Let us begin with the starting design, a helical minibinder of 86 residues, and its target, antibiotic biosynthesis monooxygenase.

The target sequence: MIKVMIGFHKKPDSDIQPVLQKLRSFAMTFQGFKGMESLESDEGGSIIVMEFNWESLDHWKAWKASQVQKQILEDAAGLLLDRPKMSVYKVVPLSGWPTGGSLP

The starting design: MSDEERKARVRRIVEKALRQLRRLGPEGSDEAKIRVGVAATEEAKRAGATLEDLLNVNKALFEEAKKLGLKKREEYAEAVLKAIDA

A model of the two together, with the target as the first chain:
């Protein structure tokens, strides 16, 4: 399971909701897409973070390389102050605690 | 046009496109399936569809095309996105 955090630094008074809606909607048509959340700073709204979830790194790479993803982000460039920042994380499960047993 | 009338027009467009895809069937070419998706998107735009409507059209039709053996999934998505943005 891969989590990708994509930071959008939007221009003042711009609205990137259509961009996020397109990204989610078209990512759903790609294999390995597992979901998306959008996040906003509690300090207010120039940074929007999109959390993408993918089954594997290869699935994320296929989406990132697609003309669909590239076209959506190219069309969004006029709404942004800089290029989106992307950070990729592997999900590392926390160990459970077996009651009275040893850890694996 | 009211939200109800728009949604009803869009729903009829989706239903027609679903029938077209099913008539093509699993043996229909990917190109023919892509043309159905694009044509439905264009028709929905002419009917006053919002972006949300168009994205829902794509979701419904892509799922059916996939069930019917669509292999060129990225090409399908590109063509529909281009139609949405045109």
């Amino acid at each position: 399971m891969i989590k990708v955090m994509i930071g959008f630094h939007k221009k003042p008074d711009s609205d990137i909701q259509p961009v996020l809606q397109k990204l989610r909607s078209f990512a759903m048509t790609f294999q390995g897409f597992k979901g998306m959340e959008s996040l906003e700073s509690d300090e207010g709204g120039s940074i929007i973070v999109m959390e993408f979830n993918w089954e594997s790194l290869d699935h994320w790479k296929a989406w990132k390389a697609s003309q669909v993803q590239k076209q959506i982000l190219e069309d969004a460039a006029g709404l942004l102050l800089d290029r989106p920042k992307m950070s990729v994380y592997k999900v590392v499960p926390l160990s459970g605690w077996p009651t009275g047993g040893s850890l694996p | 046009m009211s939200d109800e009338e728009r949604k009803a027009r869009v729903r009829r467009i989706v239903e027609k496109a679903l029938r077209q895809l099913r008539r093509l069937g699993p043996e229909g070419s990917d190109e023919a399936k892509i043309r159905v998706g694009v044509a439905a998107t264009e028709e929905a735009k002419r009917a006053g569809a919002t972006l949300e409507d168009l994205l829902n059209v794509n979701k419904a039709l892509f799922e059916e095309a996939k069930k019917l053996g669509l292999k060129k999934r990225e090409e399908y998505a590109e063509a529909v996105l281009k139609a949405i943005d045109a």

Every structure and outcome here came from computation, and none was tested at the bench.

The binder sat with its third and fourth helices against the target. Along helix 3, L51, L55, N58 and F62 followed the target helix from P18 to T29. On helix 4, binder L81 nestled among target F26, V68, Q71 and I72, while binder D85 formed a salt bridge with target K22. Every swap was made in the binder, starting from the best design so far, which I will call the working design.

## Mutant 1: positions 78 and 81

We begin with E to G at position 78 and L to I at position 81. E78 had rested against target Q67, and L81 in its largely hydrophobic patch. Following these swaps, the binder was predicted to bind much more weakly, and they were dropped. G78 only grazed target V68, while I81 lost V68 and picked up K22. Glycine may have loosened the helix, and branched isoleucine may have fitted less well.

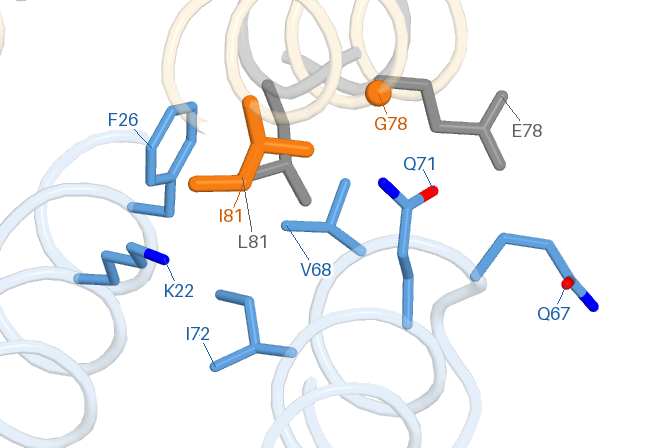
L81I and E78G near target K22, F26, Q67, V68, Q71 and I72, with old side chains gray, new ones orange and target residues blue. The close-ups each come from a single predicted structure, whose polar contacts are dashed; the description keeps to bonds found in a majority of the models.

## Mutant 2: positions 2, 18 and 37

Next came S to T at position 2 in a loop, L to R at position 18 in helix 1, and G to A at position 37 in helix 2. None of the old residues had steady contact with the target. The verdict was a probably better binder, and this became the working design. The new residues stayed off the interface too, but binder N58 gained a hydrogen bond to target S25. Perhaps alanine steadied helix 2, though no swap was tested alone.

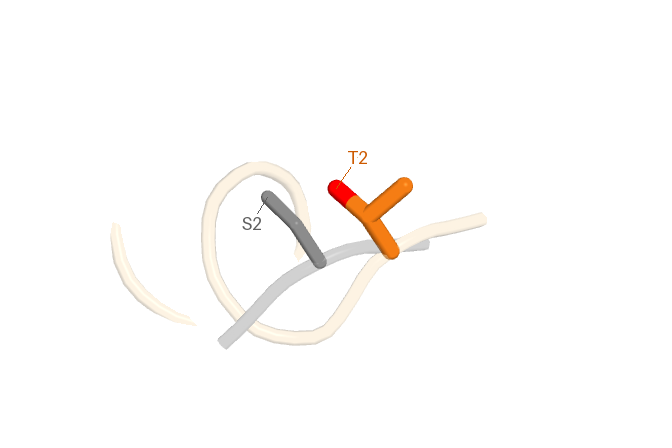
S2T, with no target residue close enough to be drawn.

## Mutant 3: positions 13 and 59

This mutant had I to V at position 13, away from the interface, and K to Y at position 59, where lysine lay against target M28. In terms of binding, the pair presumably made it inferior to the working design, which stayed. Y59 still met M28, and binder L51 gained target K22, so the contacts did not explain the loss.

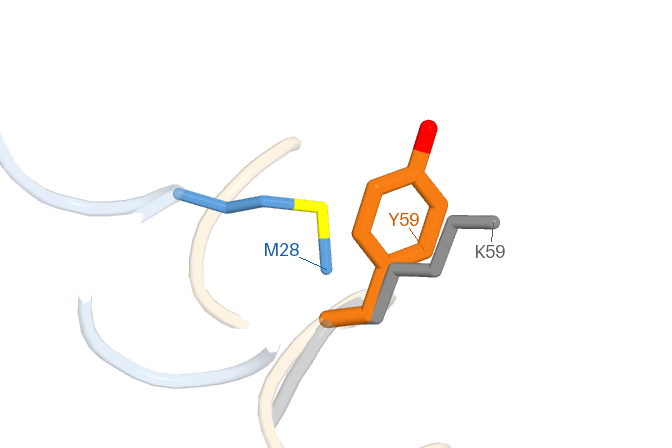
K59Y beside target M28.

## Mutant 4: positions 55, 58 and 73

Here we had L to Y at position 55, N to Y at position 58 and R to N at position 73. L55 had touched target Q21 and S25, N58 had met S25 and F26, and R73 had leaned on T29. The prediction: a far worse binder, so nothing was kept. Y55 spread onto target K22 and F26, Y58 hydrogen-bonded to T29 instead of S25, and N73 hardly reached T29. Binder L51 lost target P18, and V80 lost F26, suggesting that the rings propped the helices apart.

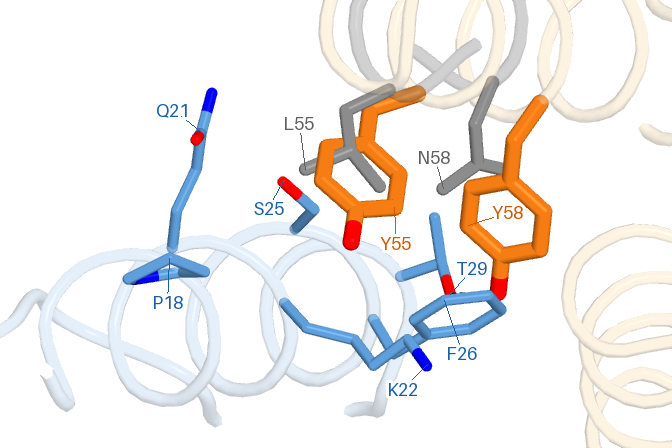
L55Y and N58Y among target P18, Q21, K22, S25, F26 and T29.

## Mutant 5: positions 55, 58 and 77

Now take L to F at position 55, N to W at position 58 and A to K at position 77. The first two residues had lain around target S25, while A77 skimmed target F26, T29, F30 and V68. After these swaps, binding was predicted to be much weaker, and they were discarded. The mutant could not be placed reliably on the target. All three side chains had grown, so crowding was plausible.

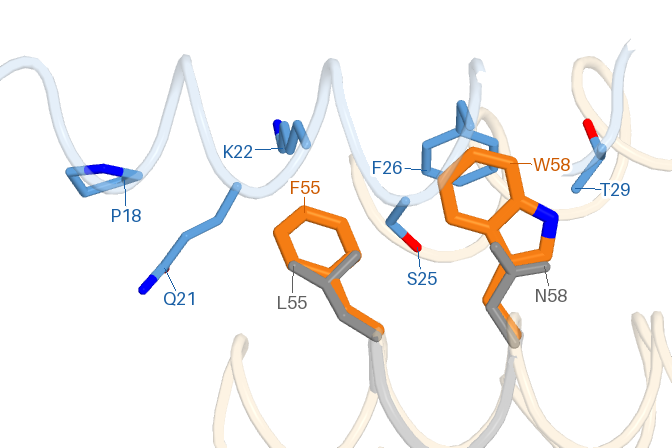
L55F and N58W, laid onto the earlier pose, with target P18, Q21, K22, S25, F26 and T29.

## Mutant 6: positions 55 and 59

L to F at position 55 returned, with K to A at position 59. The leucine had touched target Q21 and S25, the lysine M28. This one went down as probably a worse binder and was set aside. F55 added target K22, but A59 nearly let go of M28, and binder L51 lost target P18. The ring may have displaced its neighbor, or the lysine's reach may have been missed.

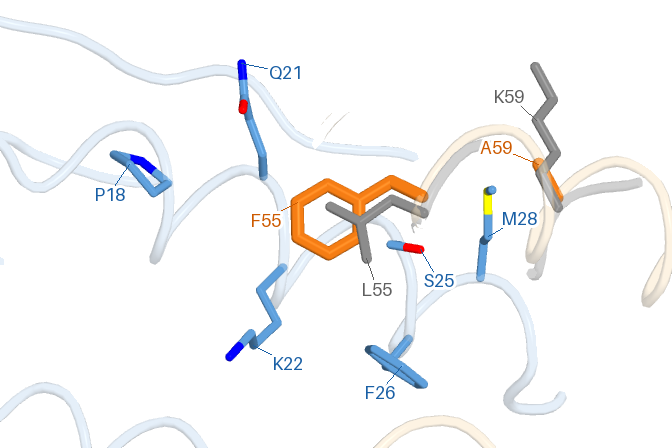
L55F and K59A with target P18, Q21, K22, S25, F26 and M28.

## Mutant 7: positions 58 and 73

Then came N to E at position 58, whose amide had bonded to target S25 beside F26, and R to P at position 73, which had touched target T29. For binding, these presumably left the mutant far below the working design, which stood. E58 kept a bond to S25 and formed a salt bridge with target R24, but left F26 for M28. The pose shifted, costing contacts with target P18 and F30. Proline, which lacks a backbone NH, may also have distorted helix 4.

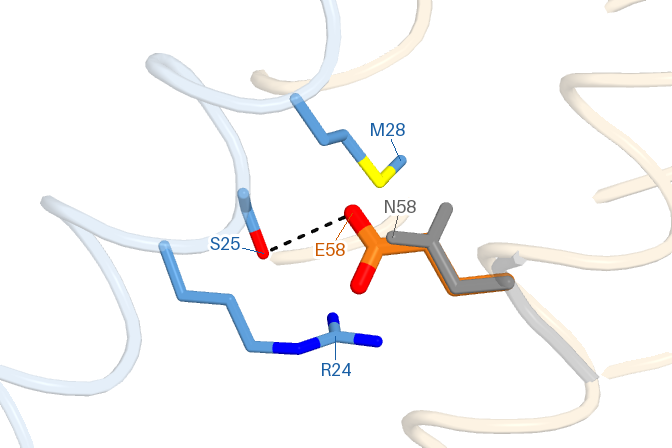
N58E with target R24, S25 and M28, the old binder laid onto the new pose.

## Mutant 8: positions 74 and 81

This mutant carried E to G at position 74 and L to F at position 81. E74 had lain against target F30, and L81 among F26, V68, Q71 and I72. The forecast: a worse binder, and neither swap was retained. F81 kept the same partners, while G74 scarcely met F30. That weakened contact, a floppier helix or the bulkier ring could each have contributed.

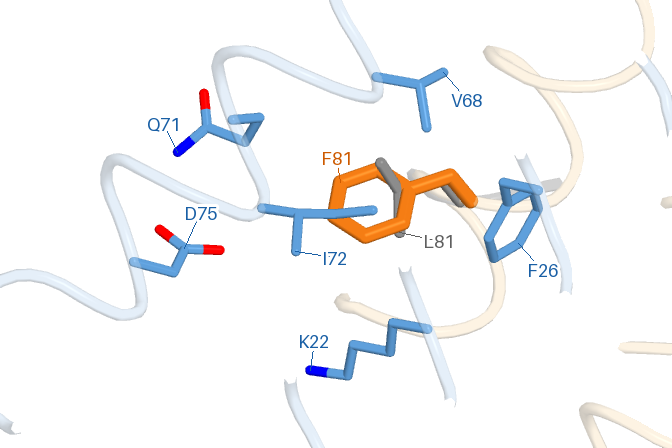
L81F among target K22, F26, V68, Q71, I72 and D75.

## Mutant 9: positions 62, 73 and 74

Consider F to L at position 62, R to Q at position 73 and E to D at position 74. F62 and R73 had both touched target T29, and E74 its loop neighbor F30. With these swaps, the binder was expected to bind much more weakly, so the working design remained. L62 held on to T29, but Q73 and D74 only brushed the target. Shorter side chains apparently struggled to cover this end of the site.

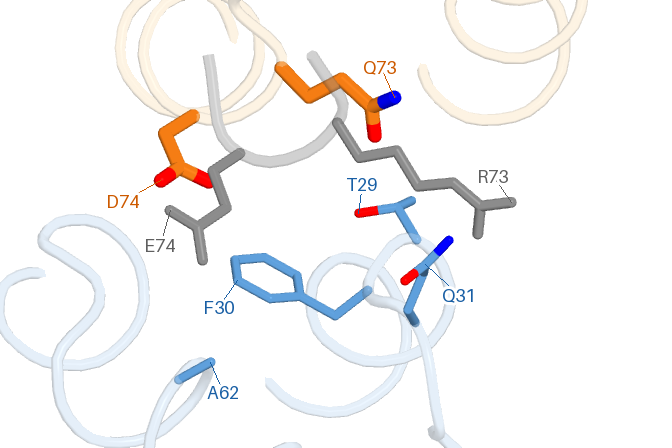
E74D and R73Q near target T29, F30, Q31 and A62.

## Mutant 10: positions 55, 80 and 84

The swaps here were L to P at position 55, V to A at position 80 and I to A at position 84. L55 had met target Q21 and S25, while V80 and I84 both pressed against F26. It was judged probably a far worse binder and was dropped. P55 retained only Q21, A80 still reached F26, and A84 lost steady contact. Proline likely strained helix 3, while the alanines gave the target's ring less hydrophobic cover.

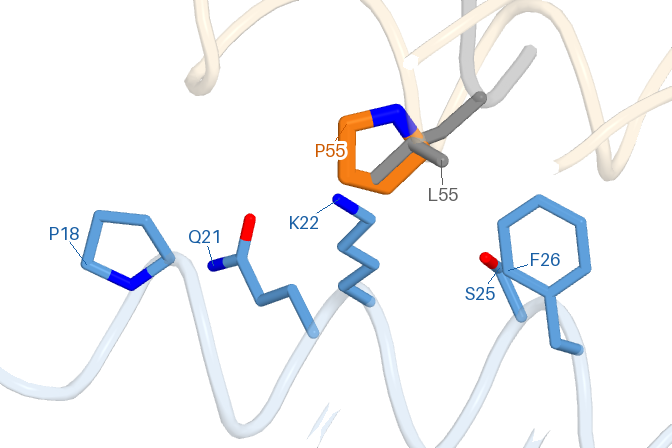
L55P with target P18, Q21, K22, S25 and F26.

## Mutant 11: positions 55 and 85

Next were L to I at position 55, beside target Q21 and S25, and D to S at position 85. D85 had paired with target K22, though close to the like charge of target D75. As a binder, this mutant was presumably far inferior to the working design, and it went no further. I55 kept leucine's partners, but S85 lost K22. Either that loss or isoleucine's different shape could have been responsible.

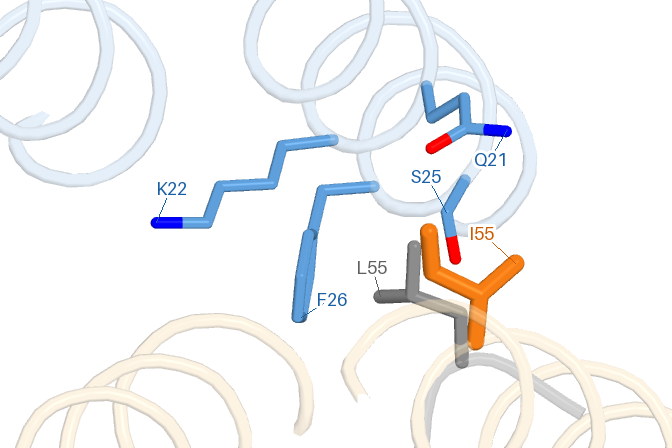
L55I with target Q21, K22, S25 and F26.

## Mutant 12: positions 56 and 85

This mutant combined N to D at position 56, which had no steady target contact, with D to N at position 85, the salt-bridge partner of target K22. The computed result: essentially no change in binding, so the working design stayed. D56 remained off the interface, while N85 hydrogen-bonded to target K22 and D75. The neutral amide plausibly made up for the lost salt bridge by turning a repulsion into a hydrogen bond.

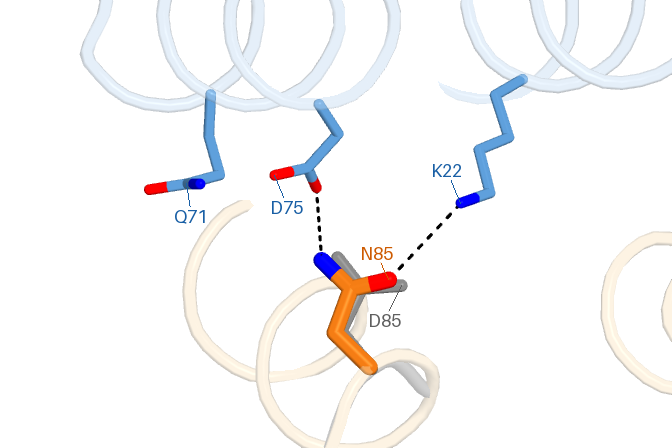
D85N with target K22, Q71 and D75.

## Mutant 13: positions 41 and 56

N to D at position 56 appeared again, with T to V at position 41 in helix 2. Neither old residue had steadily touched the target. Following these swaps, the binder was predicted to bind more strongly, and it became the working design. Both positions stayed clear of the target, but binder L51 gained target K22 and binder A77 settled against V68. Valine might have firmed up the fold, although it was never tried without D56.

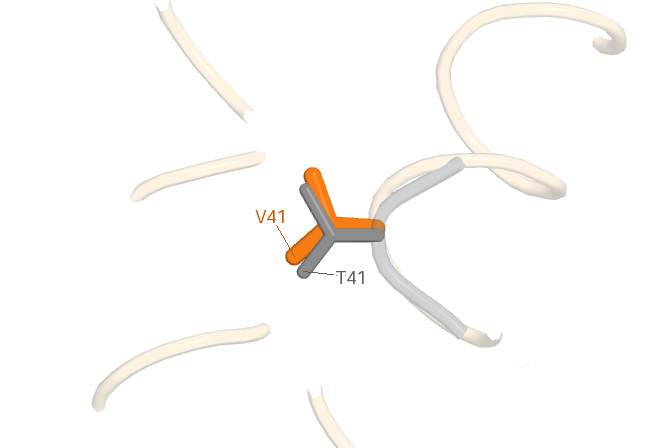
T41V, with no target residue near enough to be drawn.

## Mutant 14: positions 59 and 81

Here K to P at position 59 replaced the partner of target M28, and L to F at position 81 replaced the leucine among target F26, V68, Q71 and I72. The assessment was probably a far worse binder, and both swaps were dropped. The new residues kept those partners, yet binder L51 lost target P18 and A77 lost V68. Proline may have bent helix 3, or the ring may have lifted helix 4.

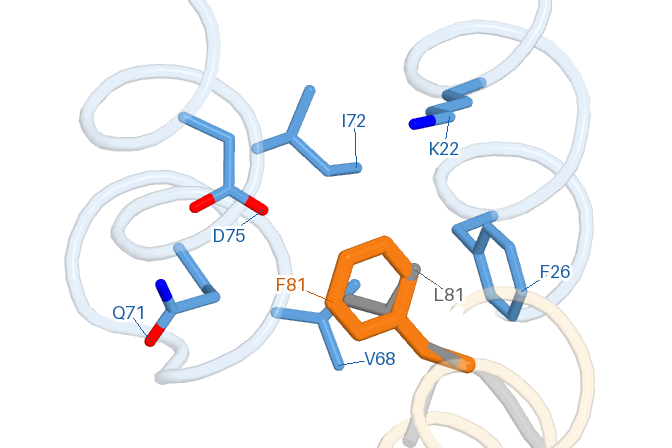
L81F with target K22, F26, V68, Q71, I72 and D75.

## Mutant 15: positions 55, 58 and 62

Along helix 3 came L to D at position 55, N to S at position 58 and F to L at position 62. L55 had covered target Q21, K22 and S25. N58 had touched F26 and bonded to both the side chain and backbone of S25, and F62 had met T29. In binding terms, the mutant presumably fell far short of the working design, which was kept. No trustworthy binding arrangement emerged. Burying a charge while shrinking its neighbors may have undone this face.

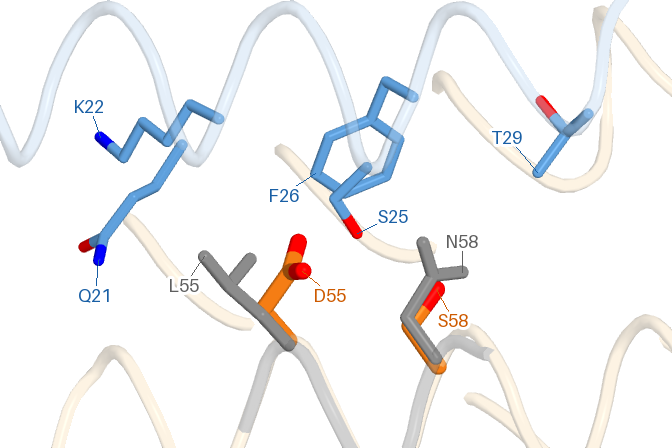
L55D and N58S, laid onto the earlier pose, with target Q21, K22, S25, F26 and T29.

## Mutant 16: positions 55 and 81

This mutant had L to F at position 55, against target Q21, K22 and S25, and L to A at position 81, against F26, V68, Q71 and I72. The prediction: a far worse binder, also discarded. Its position on the target was uncertain. Mutant 6 had still docked with F55, so the hollow left by alanine was a reasonable suspect.

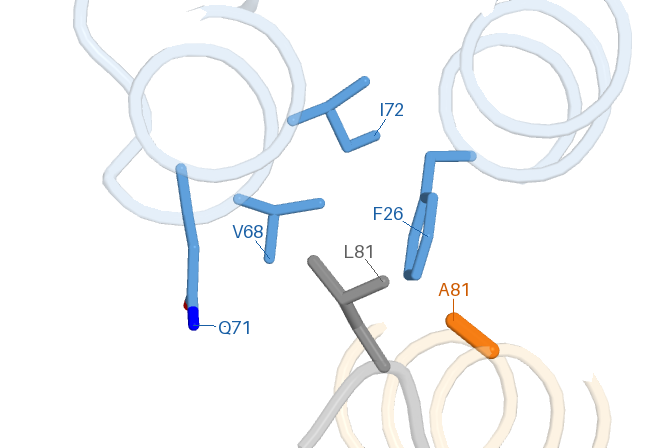
L81A with target F26, V68, Q71 and I72.

## The complex as a whole

The best design was mutant 13, predicted to bind far better than the start, with a confidently modelled interface. It carried T2, R18, A37, V41 and D56, none in steady contact with the target.

Its sequence: MTDEERKARVRRIVEKARRQLRRLGPEGSDEAKIRVAVAAVEEAKRAGATLEDLLDVNKALFEEAKKLGLKKREEYAEAVLKAIDA

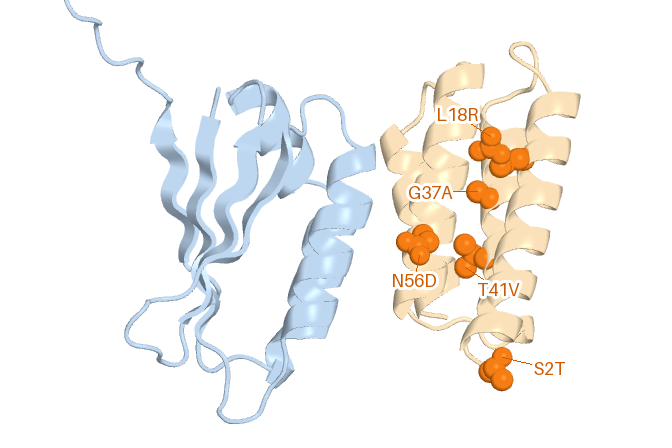
The final complex, with the target pale blue, the binder pale orange and side chains that differ from the start as orange spheres.

So what did this target want? Swaps always came in groups, which left individual preferences tentative. The predictions favored hydrophobic side chains around target F26, with binder L81 also reaching V68, Q71 and I72, supported by V80, I84 and a small A77. On helix 3, they favored leucines at 51 and 55 along target P18 to S25, and a compact amide at 58 to hydrogen-bond with S25. Long or large side chains, K59, F62, R73 and E74, suited target M28 to F30. At binder position 85, either aspartate or asparagine could engage target K22.

The predictions argued against proline or glycine in the contacting helices, aromatic rings at 55, 58 or 81, and trimming the side chains that covered the site. They favored keeping that face intact and seeking gains in the scaffold behind it.